# Fitting a nanobody to the helices of YjcQ

How does a binder grip a mostly helical surface where histidines and charged side chains lie among leucines and isoleucines? It must cover the greasy patches while leaving polar groups with partners or access to water. Here the target is the YjcQ protein from Lysinibacillus, and the binder is a nanobody with loops CDR1, CDR2 and CDR3.

Target sequence: MNKETIEKRKDLRMHLLIHLYEHYFKNKDKARYLRMKTEDIIADSETELAYKYLVDKGFVKNQSTSSITTLIITVDGIDFLESHILN

Starting nanobody: QVQLQESGGGLVQAGGSLRLSCTTSGLTSSIYDISWFRQAPGEEREFVGAILWLGPITDYADSVKGRFTISRDNAKNTFYLQMNSLKTEDTAVYYCAARLTKSALVGGEYDYWGQGTQVTVSS

Here is the predicted structure of the unmutated complex.
Amino acid sequence: MNKETIEKRKDLRMHLLIHLYEHYFKNKDKARYLRMKTEDIIADSETELAYKYLVDKGFVKNQSTSSITTLIITVDGIDFLESHILN
Amino acid sequence: QVQLQESGGGLVQAGGSLRLSCTTSGLTSSIYDISWFRQAPGEEREFVGAILWLGPITDYADSVKGRFTISRDNAKNTFYLQMNSLKTEDTAVYYCAARLTKSALVGGEYDYWGQGTQVTVSS
Repeated sequence: MNKETIEKRKDLRMHLLIHLYEHYFKNKDKARYLRMKTEDIIADSETELAYKYLVDKGFVKNQSTSSITTLIITVDGIDFLESHILN
Repeated sequence: QVQLQESGGGLVQAGGSLRLSCTTSGLTSSIYDISWFRQAPGEEREFVGAILWLGPITDYADSVKGRFTISRDNAKNTFYLQMNSLKTEDTAVYYCAARLTKSALVGGEYDYWGQGTQVTVSS
């Protein structure tokens, strides 16, 4: 394990959380959760692990079937991101 | 500093396909996403789609979902917009853009823009 790998993993978690935050606050849609093909998530092990980390941390909720995964940022995830913006 | 250069625009018949390229240089680790935008004469610039810099997550505007696909070739530092089933309404100048993570955090504008490439779809 090297510093570059650790930094990449931390950046990926942050980027995925930002992406869900942006989706949550779009004005076009009443549905605040993101729907994705499950295969797109599991095809990349680092992405799958990053979402699992965010779920375990309580920042994201998910539901998965064999074909569809839904994801939504939680209030704890929102608070986390907004504390980074304000600080 | 990041520089972006689009290529692959041109004239195509409705129903046809075209692939645009966005070659990037001067990249740093602080990029959040690469996105495609388009602008038709007399209209505001419109979002087409995005790909996160890390990982395979893509987003598309509703008007292009199912017809357009974004991909990347990491070895060439190049991002692609594959446009299928083209319509005359897709006629526009297409731009690629990059956004810093810090800009994404505050809901900011895209930080770096290419010069644009013309796509013309004839009936």

Numbering runs sequentially along each chain rather than by an antibody scheme. All structures and binding outcomes here are computed predictions, not measurements. Each mutant alters the nanobody and is compared with the working design, the best one so far.

## 1. Y32L

Tyr32 in CDR1 lies against target His15 and Ile18 and hydrogen-bonds to the His19 backbone. What does leucine do here?

Result: The mutant ranks lower. Leu32 touches only His15. Binder Ser29 gains contacts with target Asp11 and His15, but these apparently cannot replace tyrosine's reach and hydroxyl.

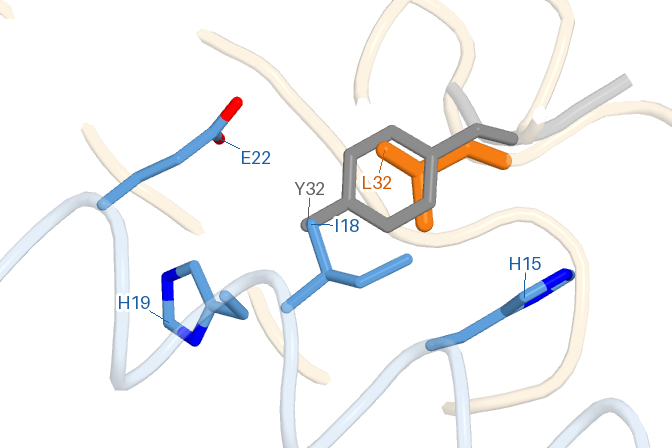
Y32L beside target His15, Ile18, His19 and Glu22, with the old side chain gray, the new one orange and target residues blue. The close-ups each come from a single predicted structure, whose polar contacts are dashed; the text follows the consensus of the predictions, so the two can differ.

## 2. D33N and T101P

Asp33 in CDR1 has no stable target contact, while Thr101 in CDR3 touches and hydrogen-bonds to target His15. How do asparagine and proline, respectively, fare?

Result: The pair is predicted to be helpful and enters the working design. Asn33 stays off the target, and Pro101 only grazes His15 and Ile18. Binder Tyr32 gains a hydrogen bond to target Glu22, and binder Lys102 meets Ile85, while binder Leu105 leaves Ile18. Proline may shape the loop, but neither mutation can be credited alone.

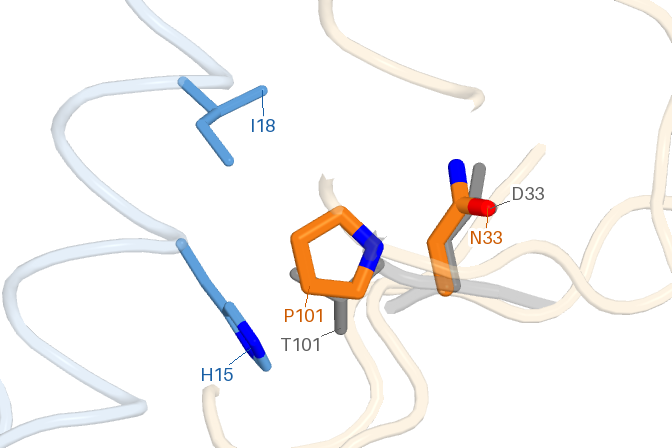
T101P and D33N, with target His15 and Ile18.

## 3. P101V

Pro101 brushes target His15 and Ile18. What happens with valine?

Result: It is predicted to be harmful. Val101 rests on His15, but binder Lys102 loses target Ile85, binder Leu105 trades Tyr21 for Ile18, and binder Tyr32 loses packing against Glu22. Proline's constrained backbone probably helps position these residues.

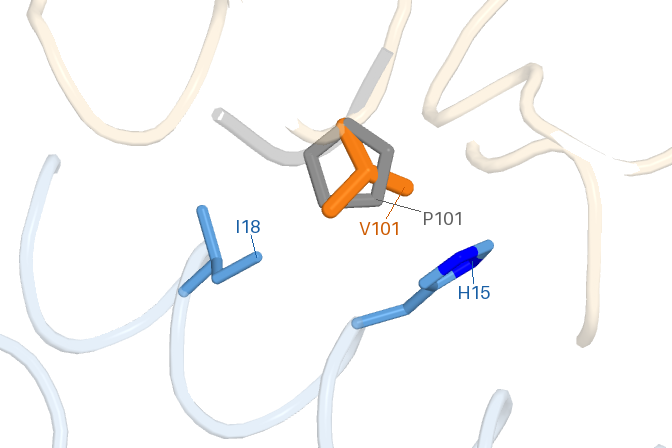
P101V, with target His15 and Ile18.

## 4. L100S

Leu100 in CDR3 makes no lasting target contact. Does a small, polar serine matter?

Result: The mutant ranks higher and becomes the working design. Ser100 also stays off the target, while binder Asp59 gains packing against target His19. Any benefit seems indirect.

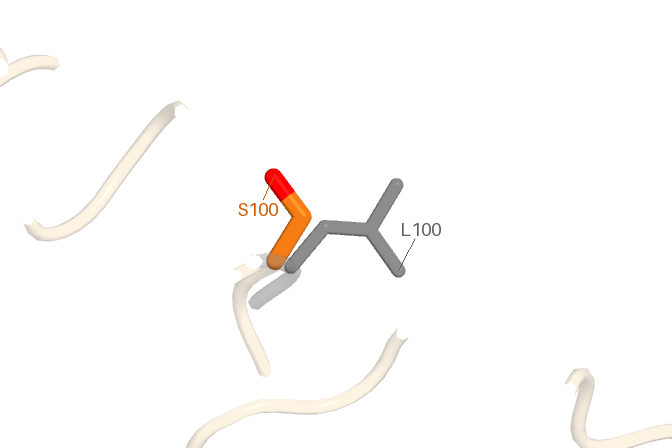
L100S, with no target residue close enough to draw.

## 5. S29Y

Ser29 in CDR1 skims target Asp11. How does a tyrosine ring fare?

Result: This mutant ranks far lower, with no reliable binding pose. The ring may be too bulky for this edge of the interface.

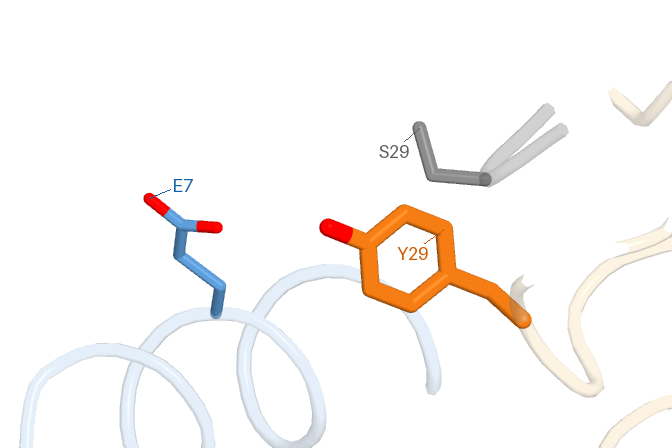
S29Y overlaid on the earlier design's pose, with target Glu7.

## 6. Y32E and L105W

Tyr32 spans target His15, Ile18, His19 and Glu22. Leu105 in CDR3 covers target Tyr21, Leu81, Ile85 and Leu86. What follows from glutamate at 32 and tryptophan at 105?

Result: The pair is predicted to be very harmful, and no trustworthy complex emerges. Glutamate could repel Glu22, and tryptophan could crowd the hydrophobic patch, but their effects cannot be separated.

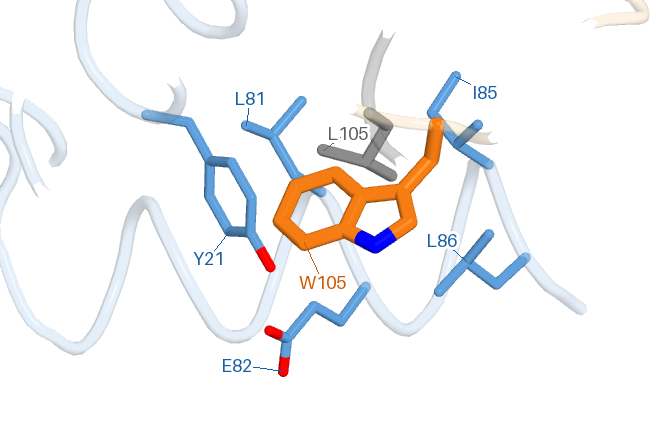
L105W overlaid on the earlier design's pose, with target Tyr21, Leu81, Glu82, Ile85 and Leu86.

## 7. Y32T

Tyr32 hydrogen-bonds to target Glu22 and the His19 backbone. What if threonine supplies the hydroxyl?

Result: The mutant ranks much lower. Thr32 reaches only His15, and both bonds vanish. New contacts from binder Leu52 and Lys102 do not compensate. The hydroxyl probably needs the long aromatic side chain to place it.

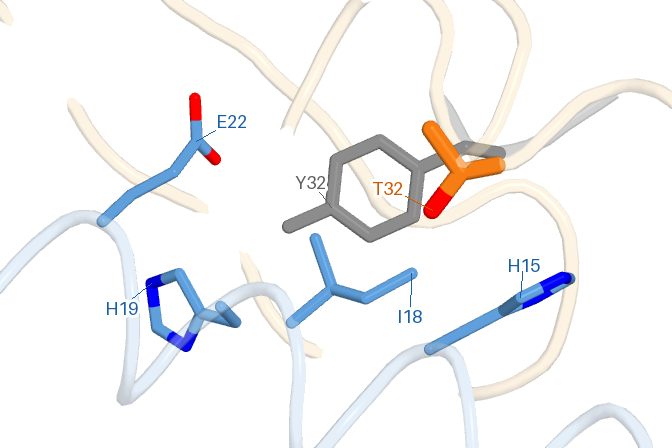
Y32T, with target His15, Ile18, His19 and Glu22.

## 8. D59I and R99Y

Asp59 in CDR2 hydrogen-bonds to target His19. Arg99 in CDR3 forms a salt bridge with target Glu22, though near the like-charged Lys26. How do isoleucine and tyrosine, respectively, compare?

Result: They rank far lower, without a dependable pose. Removing two polar pairings is a plausible cause, though each one's share is unknown.

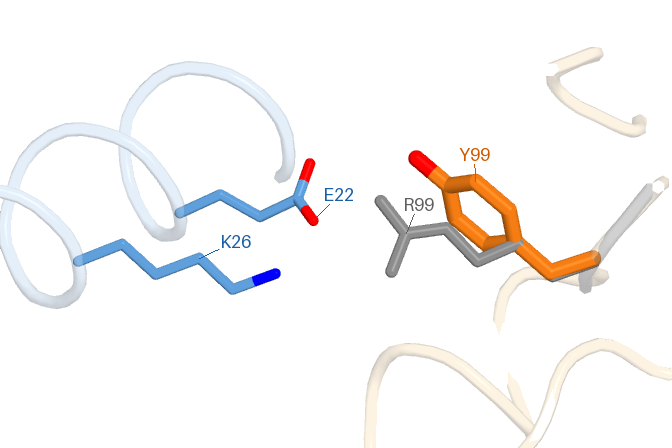
R99Y overlaid on the earlier design's pose, with target Glu22 and Lys26.

## 9. P56S

Pro56 in CDR2 sits against Asp44 in a target loop. What does serine change?

Result: It is predicted to be very harmful. Ser56 holds no stable contact, and binder Asp59 loses packing against target His19. Proline likely provides both a contact surface and loop rigidity.

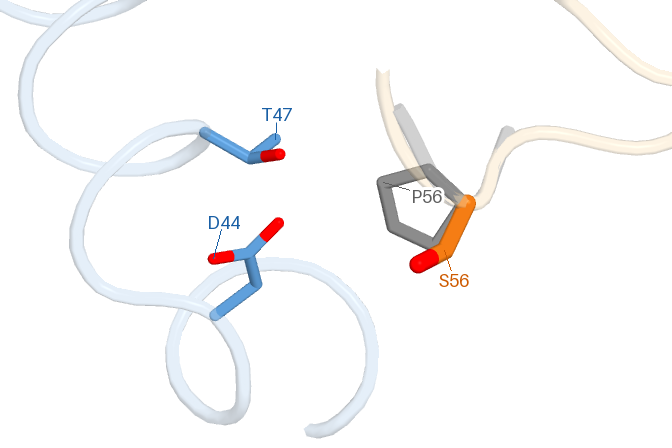
P56S, with target Asp44 and Thr47.

## 10. K102G

Lys102 in CDR3 leans on target Ile85. What happens with glycine, which has no side chain?

Result: The mutant ranks far lower. Gly102 scarcely reaches Ile85, and binder Asp59 again loses packing against target His19. Lysine's hydrocarbon stem may supply useful cover, and glycine may also loosen the loop.

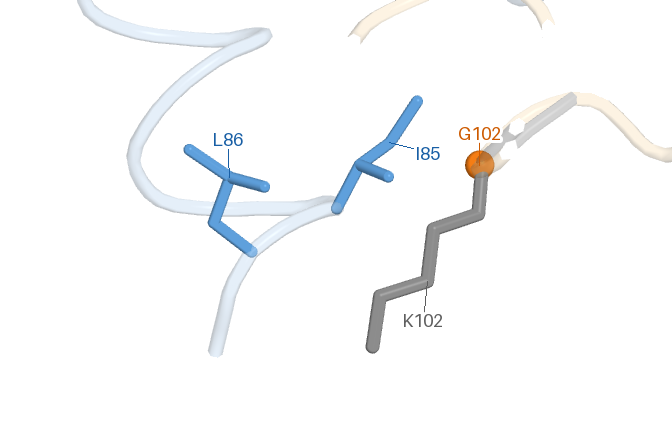
K102G, with target Ile85 and Leu86.

## 11. L52F

Leu52 in CDR2 lightly touches target His15 and Leu16. How does the larger phenylalanine fare?

Result: It is predicted to be very harmful. Phe52 presses against His15, Leu16 and His19, but binder Asp59 loses its hydrogen bond to His19. Binder Ile57 shifts from His19 to target Tyr51, and binder Tyr32 loses packing against Glu22. The ring seems to gain contact at its neighbours' expense.

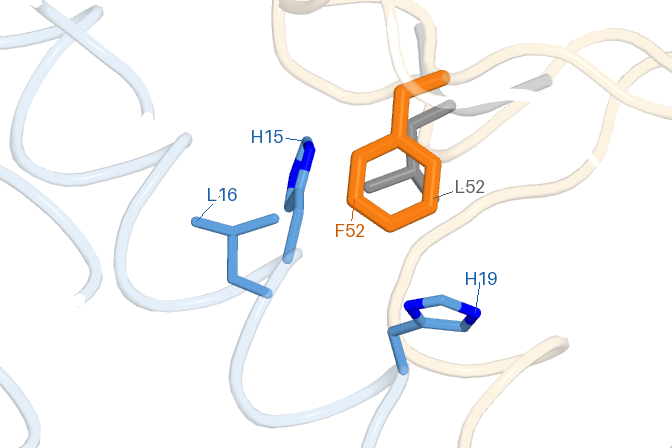
L52F, with target His15, Leu16 and His19.

## 12. D59Y

Asp59 both touches and hydrogen-bonds to target His19. What does tyrosine do instead?

Result: This mutant ranks much lower. Tyr59 touches His19 without the bond, while binder Ile57 and Tyr32 lose packing against His19 and Glu22, respectively. A compact carboxylate appears to suit this histidine better than a ring.

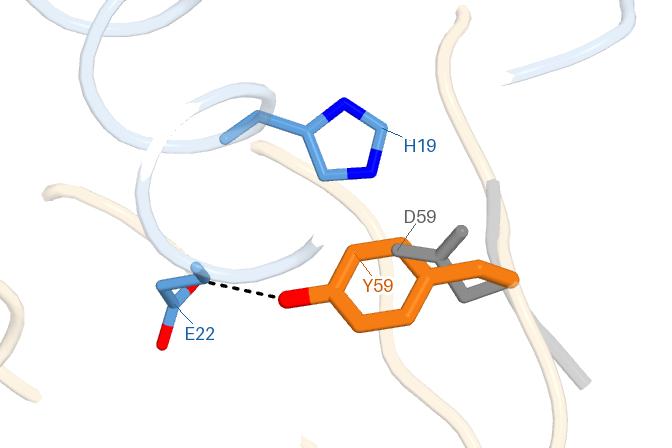
D59Y, with target His19 and Glu22.

## 13. P56S and L105I

Pro56 meets target Asp44, and Leu105 covers the patch around target Ile85. How do serine at 56 and isoleucine at 105 fare together?

Result: The pair ranks far lower and yields no credible pose. P56S alone is already predicted to be very harmful, so this says little about isoleucine.

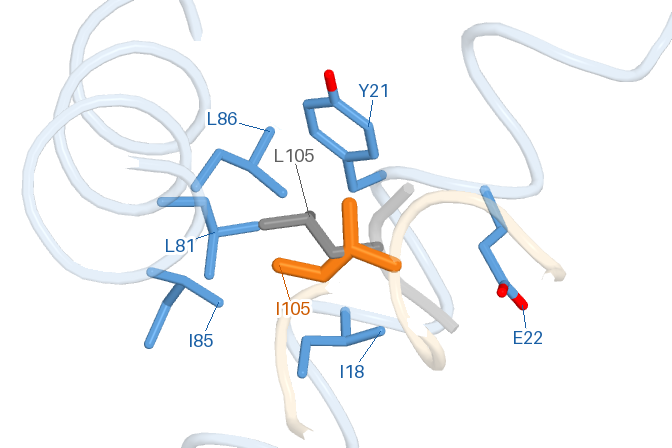
L105I, with target Ile18, Tyr21, Glu22, Leu81, Ile85 and Leu86.

## 14. G55A

Gly55 in CDR2 just brushes target Leu12 and Thr47. What does an added methyl group do?

Result: Alanine is predicted to be helpful and joins the working design. It lightly touches those residues plus Leu16, although binder Ile57 leaves target His19. The methyl may fill a small hydrophobic gap or steady the loop.

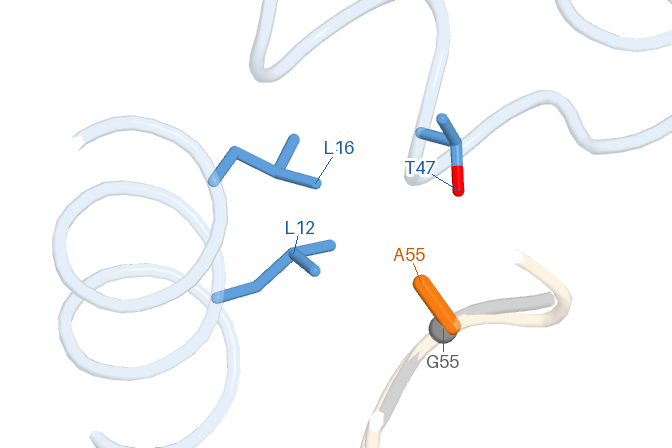
G55A, with target Leu12, Leu16 and Thr47.

## 15. P101N and L105I

Pro101 now rests on target His15, and Leu105 contacts target Tyr21, Leu81, Ile85 and Leu86. What about asparagine and isoleucine, respectively?

Result: The mutant ranks lower. Asn101 hydrogen-bonds to His15, but Ile105 reaches only Ile18 and Ile85, and binder Tyr32 loses packing against Glu22. Either lost rigidity or altered branching could be responsible.

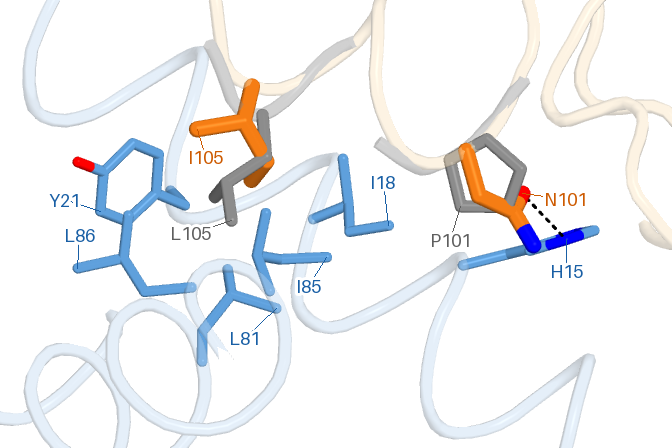
L105I and P101N, with target His15, Ile18, Tyr21, Leu81, Ile85 and Leu86.

## 16. A104L

Ala104 in CDR3 grazes target Ile18 and Glu22. How does leucine compare?

Result: It is predicted to be harmful. Leu104 contacts both more fully, but binder Leu105 loses target Tyr21 and Leu81, and binder Tyr32 loses packing against Glu22. The extra bulk probably displaces better contacts.

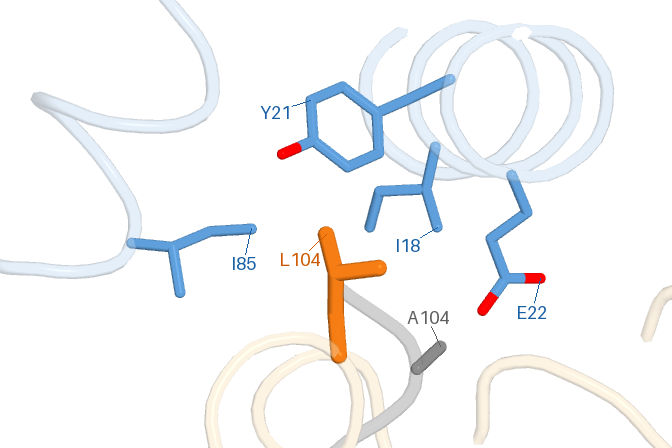
A104L, with target Ile18, Tyr21, Glu22 and Ile85.

## 17. Y32E and D59S

Tyr32 and Asp59 both hydrogen-bond to target His19, and Tyr32 also bonds to Glu22. What follows from glutamate at 32 and serine at 59?

Result: The mutant ranks far lower. Glu32 touches only His15, and Ser59 has no lasting contact. A new hydrogen bond from binder Ser29 to target Asp11 apparently cannot offset the combined losses.

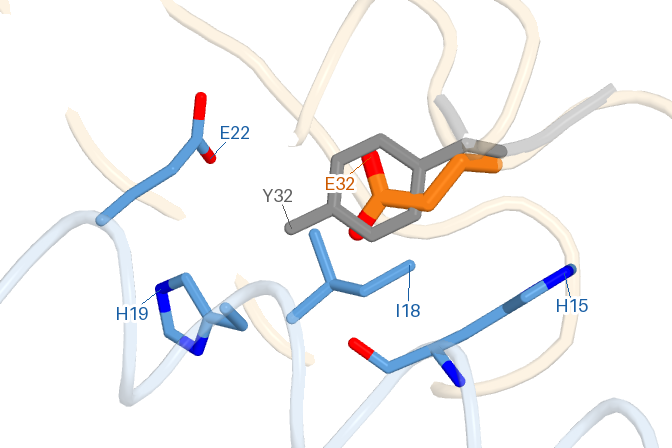
Y32E, with target His15, Ile18, His19 and Glu22.

## What this target wants

The best design carries D33N, G55A, L100S and T101P. It ranks far higher than the starting nanobody, with a confidently predicted interface.

Final nanobody: QVQLQESGGGLVQAGGSLRLSCTTSGLTSSIYNISWFRQAPGEEREFVGAILWLAPITDYADSVKGRFTISRDNAKNTFYLQMNSLKTEDTAVYYCAARSPKSALVGGEYDYWGQGTQVTVSS

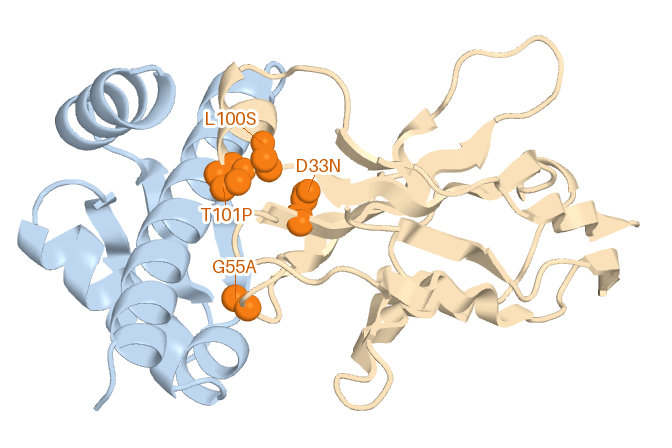
The final complex, with the target pale blue, the binder pale orange and side chains differing from the start as orange spheres.

The predictions favor surrounding the target's His15–Glu22 stretch with well-placed polar partners: binder Tyr32 for aromatic packing and hydrogen bonds, Asp59 for His19, and Arg99 for Glu22, though Arg99 is never changed alone. The target's Tyr21, Leu81, Ile85 and Leu86 patch takes hydrocarbon from binder Leu105 and probably Lys102's stem. Binder Leu54 and Ile57, both untested, cover target Leu12 and Met36.

The predictions also favor proline at binder positions 56 and 101, alanine at 55 and serine at 100. They argue against shortening Tyr32, stripping Lys102, or adding bulk at 29, 52, 59 or 104. On this surface, a new contact tends to be a poor trade when it disturbs those around it.